User: The target is a bacterial Sel1 repeat family protein, possibly just one domain of it: MTKKLLCFVFLTVSIFANAQNRYDTPANATFTNTYVPMTHEEMMLRAAAEVYREKRAREDFDKYSRTAYEYLQKKQIGYFTSYANAALSTGYYNSQLYYNLGISYYLSGQKRKGKKFLKKALKKGFLEANRALFAIKKKEILSYSWFIY

The starting binder is a nanobody, numbered sequentially along its chain: QVQLVESGGGLVQAGGSLRLSCAVSGRIFSRDIMGWFRQAPGKEREFVATILASDGDTLYADSVKGRFTISRDTAKNMVFLQMNSLKIEDTALYYCAVLKIRRGPGGQPPPSDSYWGQGTQVTVSS

Co-folded model of the target and the binder:
């Protein structure tokens, strides 16, 4: 399949997606019989587009996460934080990333935000976040050694 | 090794109360964290409440604050969860857990060991 054909397919999927929205909306759209039920081909194109979108989002998450941890290994916590947030913006997550992001915000002085991310990690089953939250309550000093990677 | 056995689950009407118990066999150290987690059908396991072995300080999930109370009996090596004002959304399999957390060489925390019970079912009906 050529790049031009692929671009044309994506464009037609967009157009049919907008028509689908009209098909699902008020009855005044039915008076001209312009609504067309989604064809088998349209359903297949939408399914393919969704699969591609999910694959890209997962690939971006993995790339941004890897880059974030590379910076963390260099002790460049600010860059870690930026790339960890970029990873989360894809819609994917893991609880360890939430935990380390919580530690990073806490160390940067954004303590309220740091605690919120630690609670997110705990809610998602990252049990080590319990230790960090108790340490914060006991006013223990956190450091770079609290990252888990 | 640590072994955990939950009890006290059951069927209760919304607004009602239940008390869960967890018998802990094995040694608990001052740095250890004990607690309750729950899992509803089709959902991920979530944090409910934890208690620090050293001084009894507690943490609660926002969804249960003011309604649930975690406690322990050090002499009997037991952990409890008093659940009041129960809601339908509290329906879940409740797990007792112990988190053994130690520092590793080089400043990195080691992987924590966690021990889990088999769970006790709590069902809240309207």
């Amino acid at each position: 399949m050529t790049k031009k054909l692929l671009c044309f397919v994506f464009l037609t999927v967009s157009i049919f997606a907008n028509a689908q929205n009209r098909y699902d909306t008020p009855a005044n759209a039915t008076f001209t019989n312009t609504y067309v039920p989604m064809t088998h081909e349209e359903m297949m194109l939408r399914a393919a587009a969704e699969v591609y979108r999910e694959k890209r989002a997962r690939e971006d998450f993995d790339k941004y996460s890897r880059t974030a941890y590379e910076y963390l290994q260099k002790k460049q916590i600010g860059y870690f934080t930026s790339y960890a947030n970029a990873a989360l913006s894809t819609g994917y997550y893991n609880s360890q990333l939430y935990y380390n992001l919580g530690i990073s915000y806490y160390l940067s002085g954004q303590k309220r935000k740091g605690k919120k991310f630690l609670k997110k990690a705990l809610k998602k089953g990252f049990l080590e976040a319990n230790r960090a939250l108790f340490a914060i309550k006991k006013k223990e000093i956190l450091s770079y050694s609290w990252f888990i990677y | 090794q640590v072994q955990l056995v939950e009890s006290g689950g059951g069927l209760v009407q919304a607004g009602g109360s239940l008390r869960l118990s967890c018998a802990v066999s094995g040694r608990i150290f001052s740095r250890d964290i004990m607690g309750w987690f729950r899992q509803a059908p089709g959902k991920e396991r979530e944090f409910v409440a934890t208690i620090l072995a050293s001084d009894g300080d507690t943490l609660y999930a926002d969804s249960v604050k003011g309604r649930f109370t975690i406690s322990r009996d050090t002499a009997k090596n037991m952990v409890f969860l008093q659940m009041n004002s129960l809601k339908i959304e509290d329906t879940a399999l409740y797990y007792c857990a112990v988190l053994k957390i130690r520092r590793g060489p080089g400043g990195q925390p080691p992987p924590s060991d966690s021990y889990w019970g088999q769970g006790t079912q709590v069902t809240v009906s309207s």

How does it sit?

Model: The structures and outcomes here are predictions from a structural model, plausible but unverified by measurement. The nanobody lies against a mostly helical stretch of the target. Its CDR1 residue Ile33 rests on the target's Asn130, Arg131 and Phe134. CDR2 also covers Phe134 and pairs its aspartates with the target's Lys137 and Lys138. CDR3 reaches the target's Leu127, Glu128, Arg131 and Trp146, while the framework meets Tyr93, Leu122 and Leu127.

User: Each trial is compared with the incumbent, the best design so far. The first puts arginine in place of the binder's Leu52, a CDR2 residue lying against the target's Phe134. True or false: this variant binds less tightly.

Model: True, it is predicted to bind far less tightly, and it has no reliable placement on the target. Arginine probably disrupts a snug nonpolar contact while bringing positive charge toward the target's lysines. The starting design remains the incumbent.

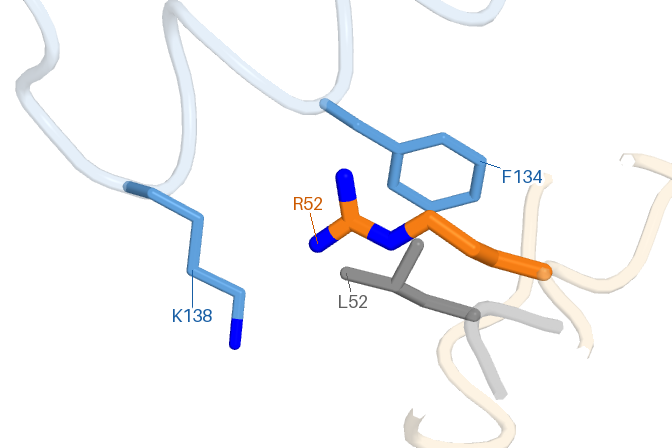
Arginine in place of Leu52 near Phe134 and Lys138, with the old side chain gray, the new one orange and target residues blue. Here and below, any dashes link polar atoms that lie close in one sampled model; only those that persist from model to model count as bonds in the text.

User: In CDR3, take valine in place of Ile101, which contacts the target's Arg131, and glutamate in place of Ser114, which grazes its Leu127. Would these changes hurt binding?

Model: No, they should help, and both pass into the incumbent. Val101 keeps the Arg131 contact, Glu114 settles against Leu127, and the binder's Glu44 gains a salt bridge to the target's Lys124. Fuller coverage of Leu127 may outweigh Glu114's proximity to the target's like-charged Glu128, but neither change can be credited alone.

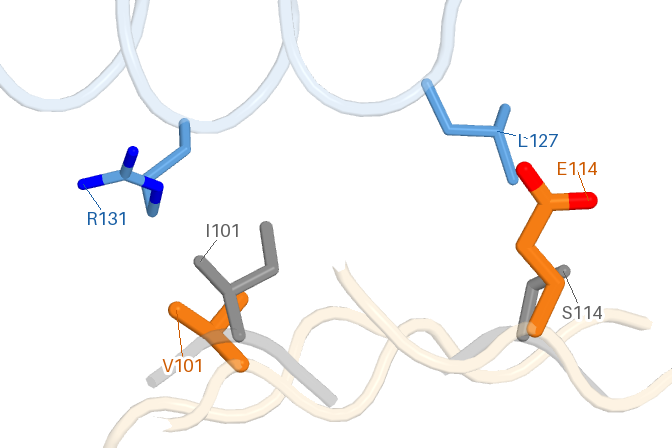
Valine in place of Ile101 and glutamate in place of Ser114, with the target's Leu127 and Arg131.

User: The binder's Thr50, in CDR2, touches the target's Asn130 and hydrogen-bonds to it. Does asparagine in place of Thr50 favour binding or disfavour it?

Model: Disfavours it, according to the prediction, so threonine stays. Asn50 keeps the hydrogen bond and also reaches the target's Phe134, so lost contacts don't explain the decline. Perhaps the compact threonine simply fits better.

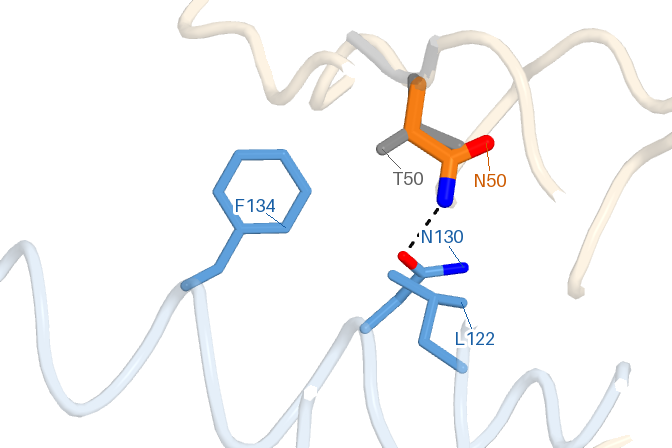
Asparagine in place of Thr50, with the target's Leu122, Asn130 and Phe134.

User: The binder's Glu114 lies against the target's Leu127, close to Glu128. Should tyrosine in place of Glu114 be avoided?

Model: Yes, predicted binding drops, and the incumbent stands. Tyr114 still contacts Leu127 and removes the pairing of like charges, yet that isn't enough. A bulky, rigid ring may suit this spot less than a flexible polar chain.

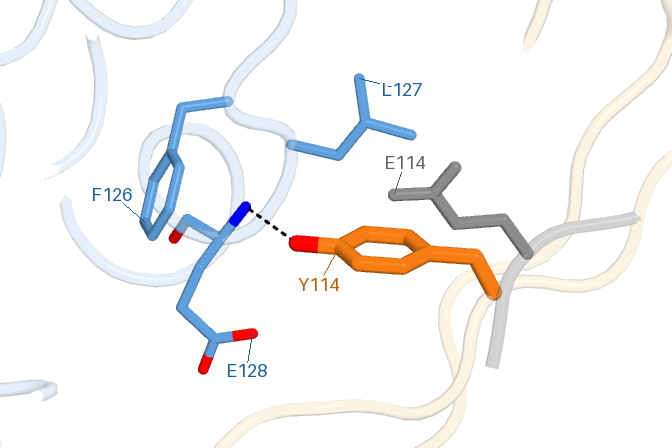
Tyrosine in place of Glu114, with the target's Phe126, Leu127 and Glu128.

User: Ser112, in CDR3, has a backbone hydrogen bond with the target's Glu128. Should I expect threonine in place of Ser112 to boost binding?

Model: No, expect essentially no change, so serine is kept. Thr112 only brushes Glu128, and the salt bridge from the binder's Glu44 to the target's Lys124 disappears. Those interactions may contribute little here.

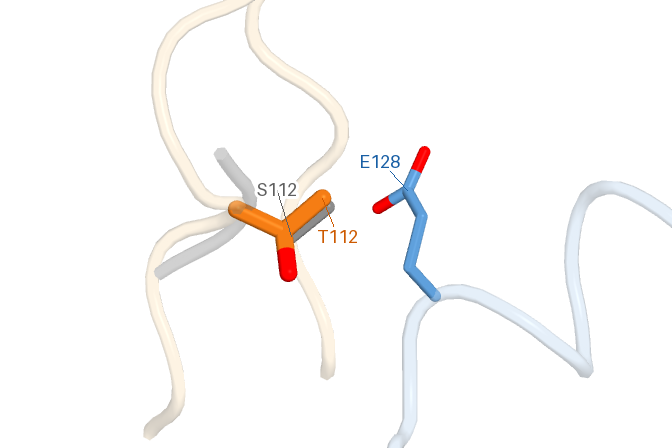
Threonine in place of Ser112, with the target's Glu128.

User: Now glutamine in place of the binder's Thr50, the hydrogen-bond partner of the target's Asn130. True or false: this variant binds less tightly than the incumbent.

Model: True, predicted binding is far weaker, with no dependable docking arrangement. Asparagine is unfavourable here and the longer glutamine much more so, which suggests limited room. Thr50 stays.

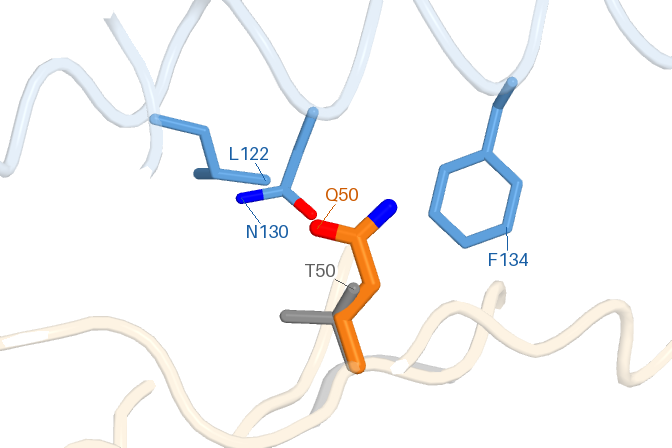
Glutamine in place of Thr50, laid onto the incumbent's pose, with the target's Leu122, Asn130 and Phe134.

User: The binder's Leu52 contacts the target's Phe134, and its Leu99, in CDR3, contacts Leu127. Would glycine in place of each leucine hurt how the binder sticks?

Model: Yes, it's predicted to hurt badly, and the model cannot settle on a complex. Glycine removes the nonpolar side chains and loosens the backbone, either of which could matter. The loss can't be divided between the positions, and both leucines remain.

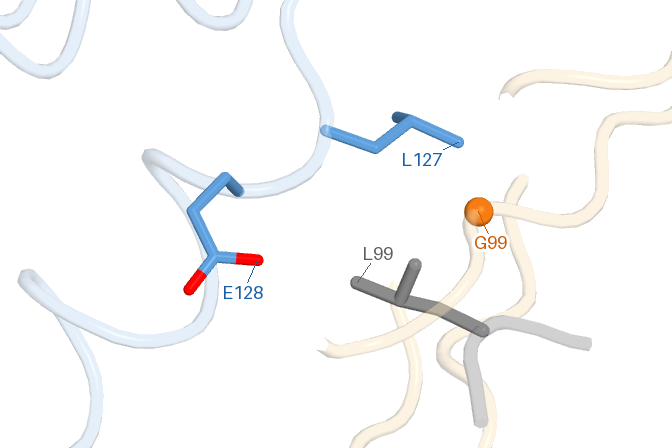
Glycine in place of Leu99, with the target's Leu127 and Glu128.

User: Consider isoleucine in place of the binder's Leu52, against the target's Phe134, plus methionine in place of Glu114, against its Leu127. Does the pair favour binding or disfavour it?

Model: Strongly disfavours it in the model, which finds no convincing pose, so neither is adopted. Isoleucine branches closer to the backbone than leucine, and methionine removes a polar tip. Either could be responsible.

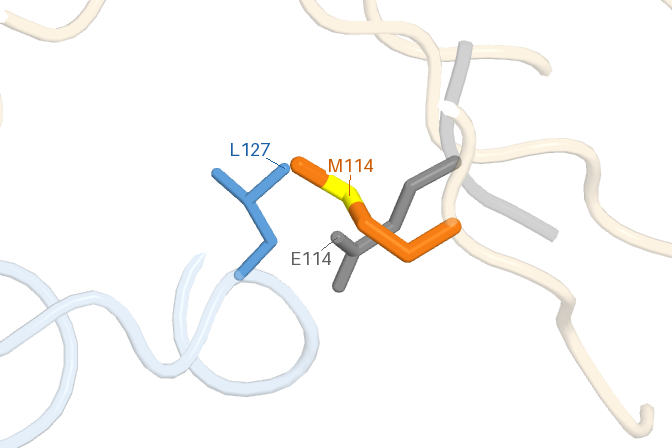
Methionine in place of Glu114, with the target's Leu127.

User: Asp57, in CDR2, touches the target's Phe134 and Lys138 and forms salt bridges with Lys137 and Lys138. The binder's Leu99 rests on the target's Leu127. Should glutamate in place of Asp57, with isoleucine in place of Leu99, be avoided?

Model: Yes, binding is expected to drop, and the incumbent holds. Glu57 keeps Phe134 and Lys137 but loses Lys138, while Ile99 still meets Leu127. The binder's Glu44 also loses its salt bridge, although CDR3 gains contacts with the target's Arg131 and Trp146. Aspartate's shorter reach may suit the lysines better, but this trial doesn't isolate it.

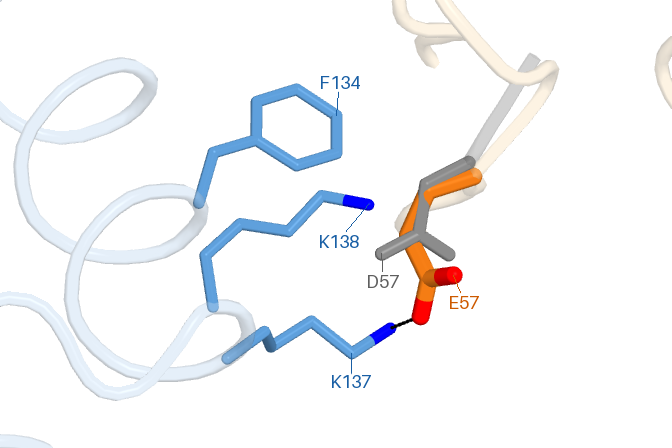
Glutamate in place of Asp57, with the target's Phe134, Lys137 and Lys138.

User: Ile33, in CDR1, sits against the target's Asn130, Arg131 and Phe134. Should I expect arginine in place of Ile33 to boost binding?

Model: No, expect a decline, so isoleucine stays. The nanobody docks differently, with Arg33 touching the target's Tyr69 and hydrogen-bonding to its Gln96. A long, positive side chain probably fits poorly beside Arg131 at the original site.

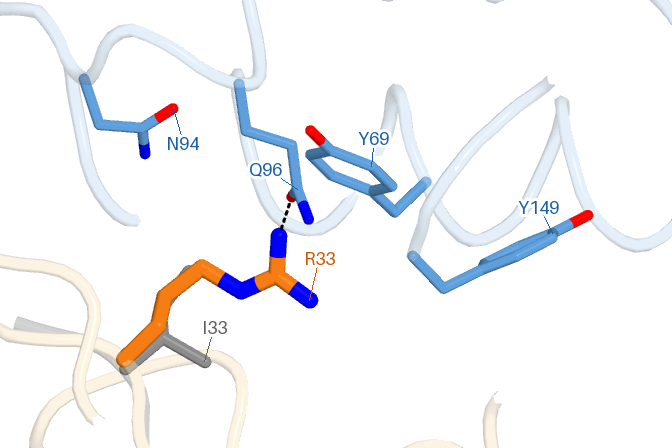
Arginine in place of Ile33, with the old binder laid onto the new pose and the target's Tyr69, Asn94, Gln96 and Tyr149.

User: Next is leucine in place of the binder's Glu114, which touches the target's Leu127 near Glu128. True or false: this variant binds less tightly.

Model: True, the predicted loss is large, and no trustworthy pose emerges. Pairing leucine with leucine sounds attractive, but together with the tyrosine result, this suggests the position prefers a polar end that can face water. Glu114 is retained.

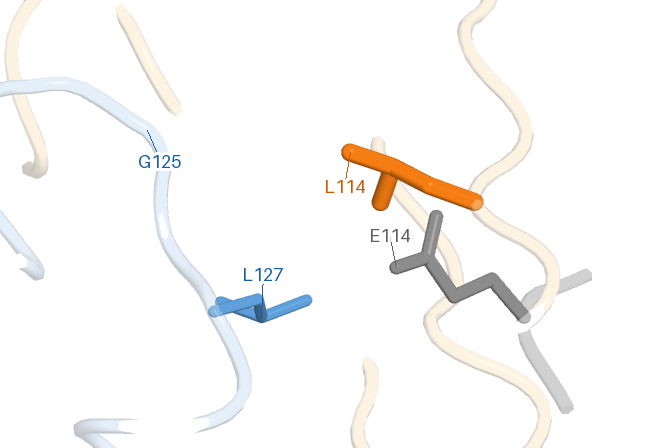
Leucine in place of Glu114, with the target's Gly125 and Leu127.

User: Ala97, at the base of CDR3, has no consistent contact with the target. Would valine in place of Ala97 hurt binding?

Model: No, it should help, and Val97 joins the incumbent. It lightly touches the target's Leu127, and the binder's Ser112 gains a hydrogen bond to the target's Glu128. With so little direct contact, valine may work by filling space and steadying the loop.

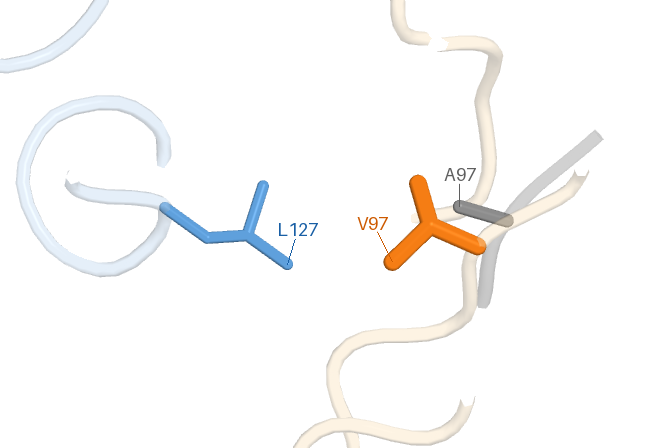
Valine in place of Ala97, with the target's Leu127.

User: Take glutamine in place of the binder's Leu52, which meets the target's Phe134, and tyrosine in place of Glu114, which meets its Leu127. Does this favour binding or disfavour it?

Model: Heavily disfavours it, by prediction, leaving the binder's position uncertain. Neither change is kept. Tyr114 alone costs less in the earlier background, so a polar glutamine against Phe134 probably adds to the damage.

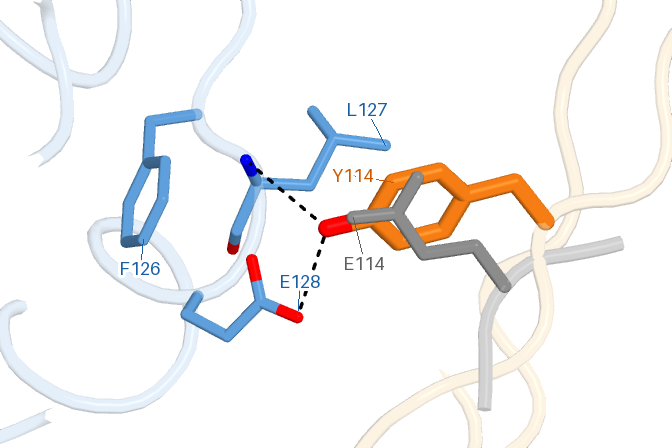
Tyrosine in place of Glu114, with the target's Phe126, Leu127 and Glu128.

User: Pro110, in CDR3, only skims the target's Glu128 and Arg131. Should leucine in place of Pro110 be avoided?

Model: No, it boosts predicted binding and becomes part of the incumbent. The binder's Leu110 and Arg102 now make backbone hydrogen bonds with the target's Arg131, and its Arg103 forms a salt bridge with the target's Glu140. The binder's Pro109 loses its Arg131 contact. Removing proline's ring probably lets the loop rearrange, which may matter more than the leucine side chain itself.

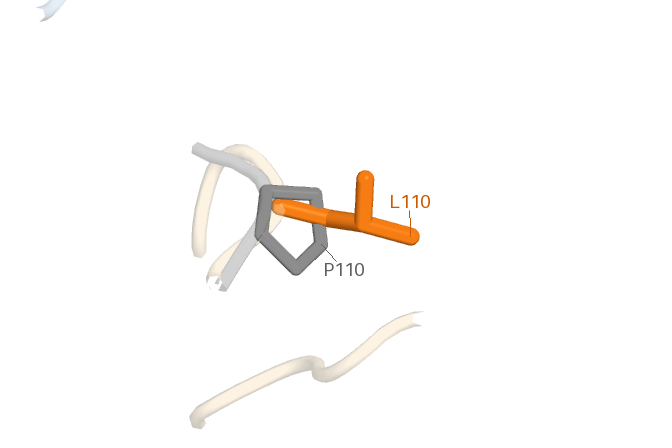
Leucine in place of Pro110, with no target residue near enough to draw.

User: The binder's Glu114 still rests on the target's Leu127. Should I expect glutamine in place of Glu114 to boost binding?

Model: No, expect about the same binding, so glutamate stays. Gln114 preserves the Leu127 contact with a similar shape and no charge. That suggests length and polarity matter more here than negative charge.

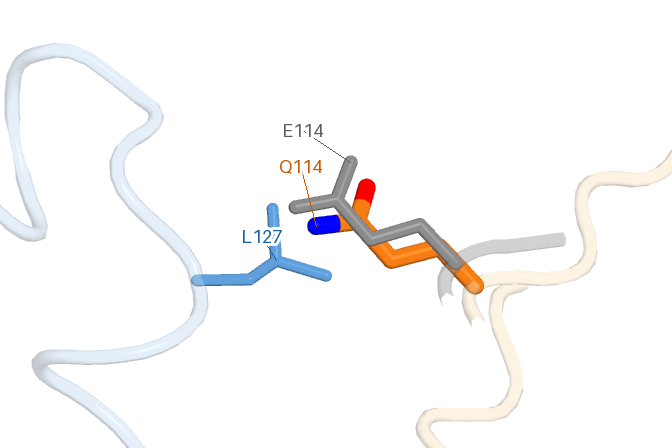
Glutamine in place of Glu114, with the target's Leu127.

User: In CDR2, Asp55 forms a salt bridge with the target's Lys138, and Leu59 covers its Leu133 and Phe134. True or false: glutamate in place of Asp55, with proline in place of Leu59, weakens binding.

Model: True, and the predicted weakening is severe, with no well-defined complex. Proline could distort the backbone and remove nonpolar contact, while glutamate could misplace the charge. Their effects can't be separated, and the incumbent stands.

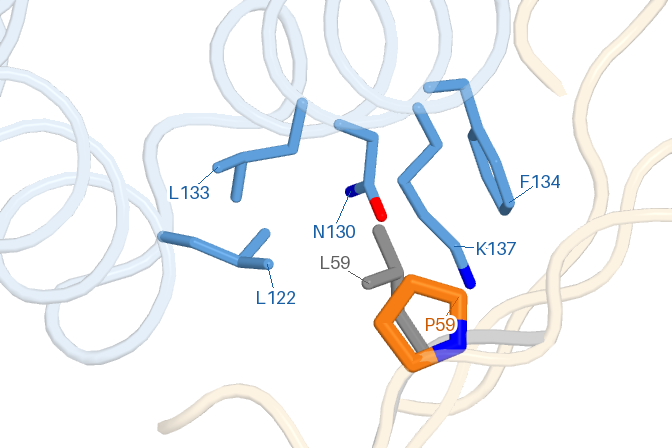
Proline in place of Leu59, laid onto the incumbent's pose, with target residues including Leu133, Phe134 and Lys137.

User: Arg102, in CDR3, has a backbone hydrogen bond with the target's Arg131. Would asparagine in place of Arg102 hurt binding?

Model: No, likely no real effect, and arginine is kept. Asn102 makes the same backbone bond, which plausibly explains why the side chain matters little.

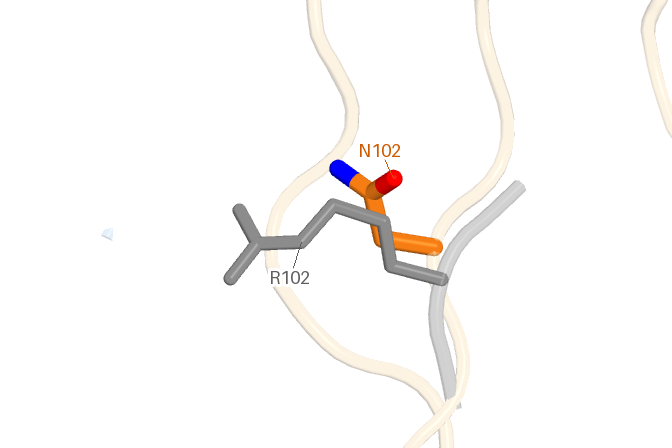
Asparagine in place of Arg102, with no target residue near enough to draw.

User: Which design comes out best, and what does this target want?

Model: The best carries Val97, Val101, Leu110 and Glu114. It has a confidently modelled interface and is predicted to bind far better than the start: QVQLVESGGGLVQAGGSLRLSCAVSGRIFSRDIMGWFRQAPGKEREFVATILASDGDTLYADSVKGRFTISRDTAKNMVFLQMNSLKIEDTALYYCVVLKVRRGPGGQPLPSDEYWGQGTQVTVSS

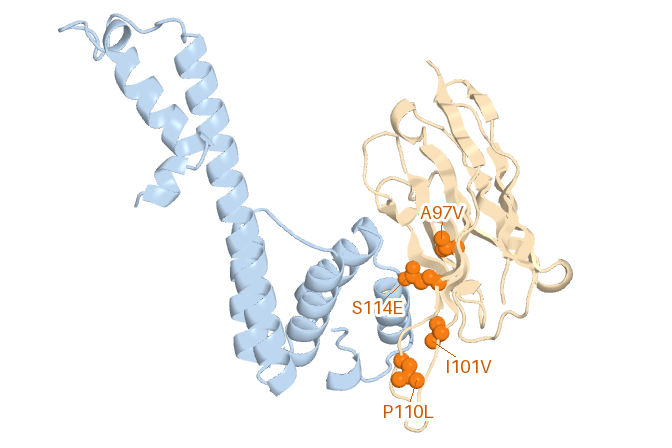
The final complex, with the target pale blue, the binder pale orange and the side chains that differ from the start as orange spheres.

The predictions favour nonpolar cover for the target's Phe134, supplied by the binder's Ile33, Leu52 and Leu59, and for its Leu127, supplied by Phe37 and Leu99. They favour a compact threonine at binder position 50 against the target's Asn130. The binder's Asp55 and Asp57 complement the target's Lys137 and Lys138, though neither is tested alone.

In CDR3, the predictions favour valine at 97, leucine over proline at 110, and a flexible polar residue, glutamate or glutamine, at 114. This loop holds the target's Arg131 through backbone hydrogen bonds and reaches Glu128, Glu140 and Trp146, with some latitude at binder positions 102 and 112.

They argue against arginine at binder positions 33 or 52, amide side chains at 50, and leucine or tyrosine at 114. Every variant lacking Leu52 fares far worse in the model, so it is safest left alone.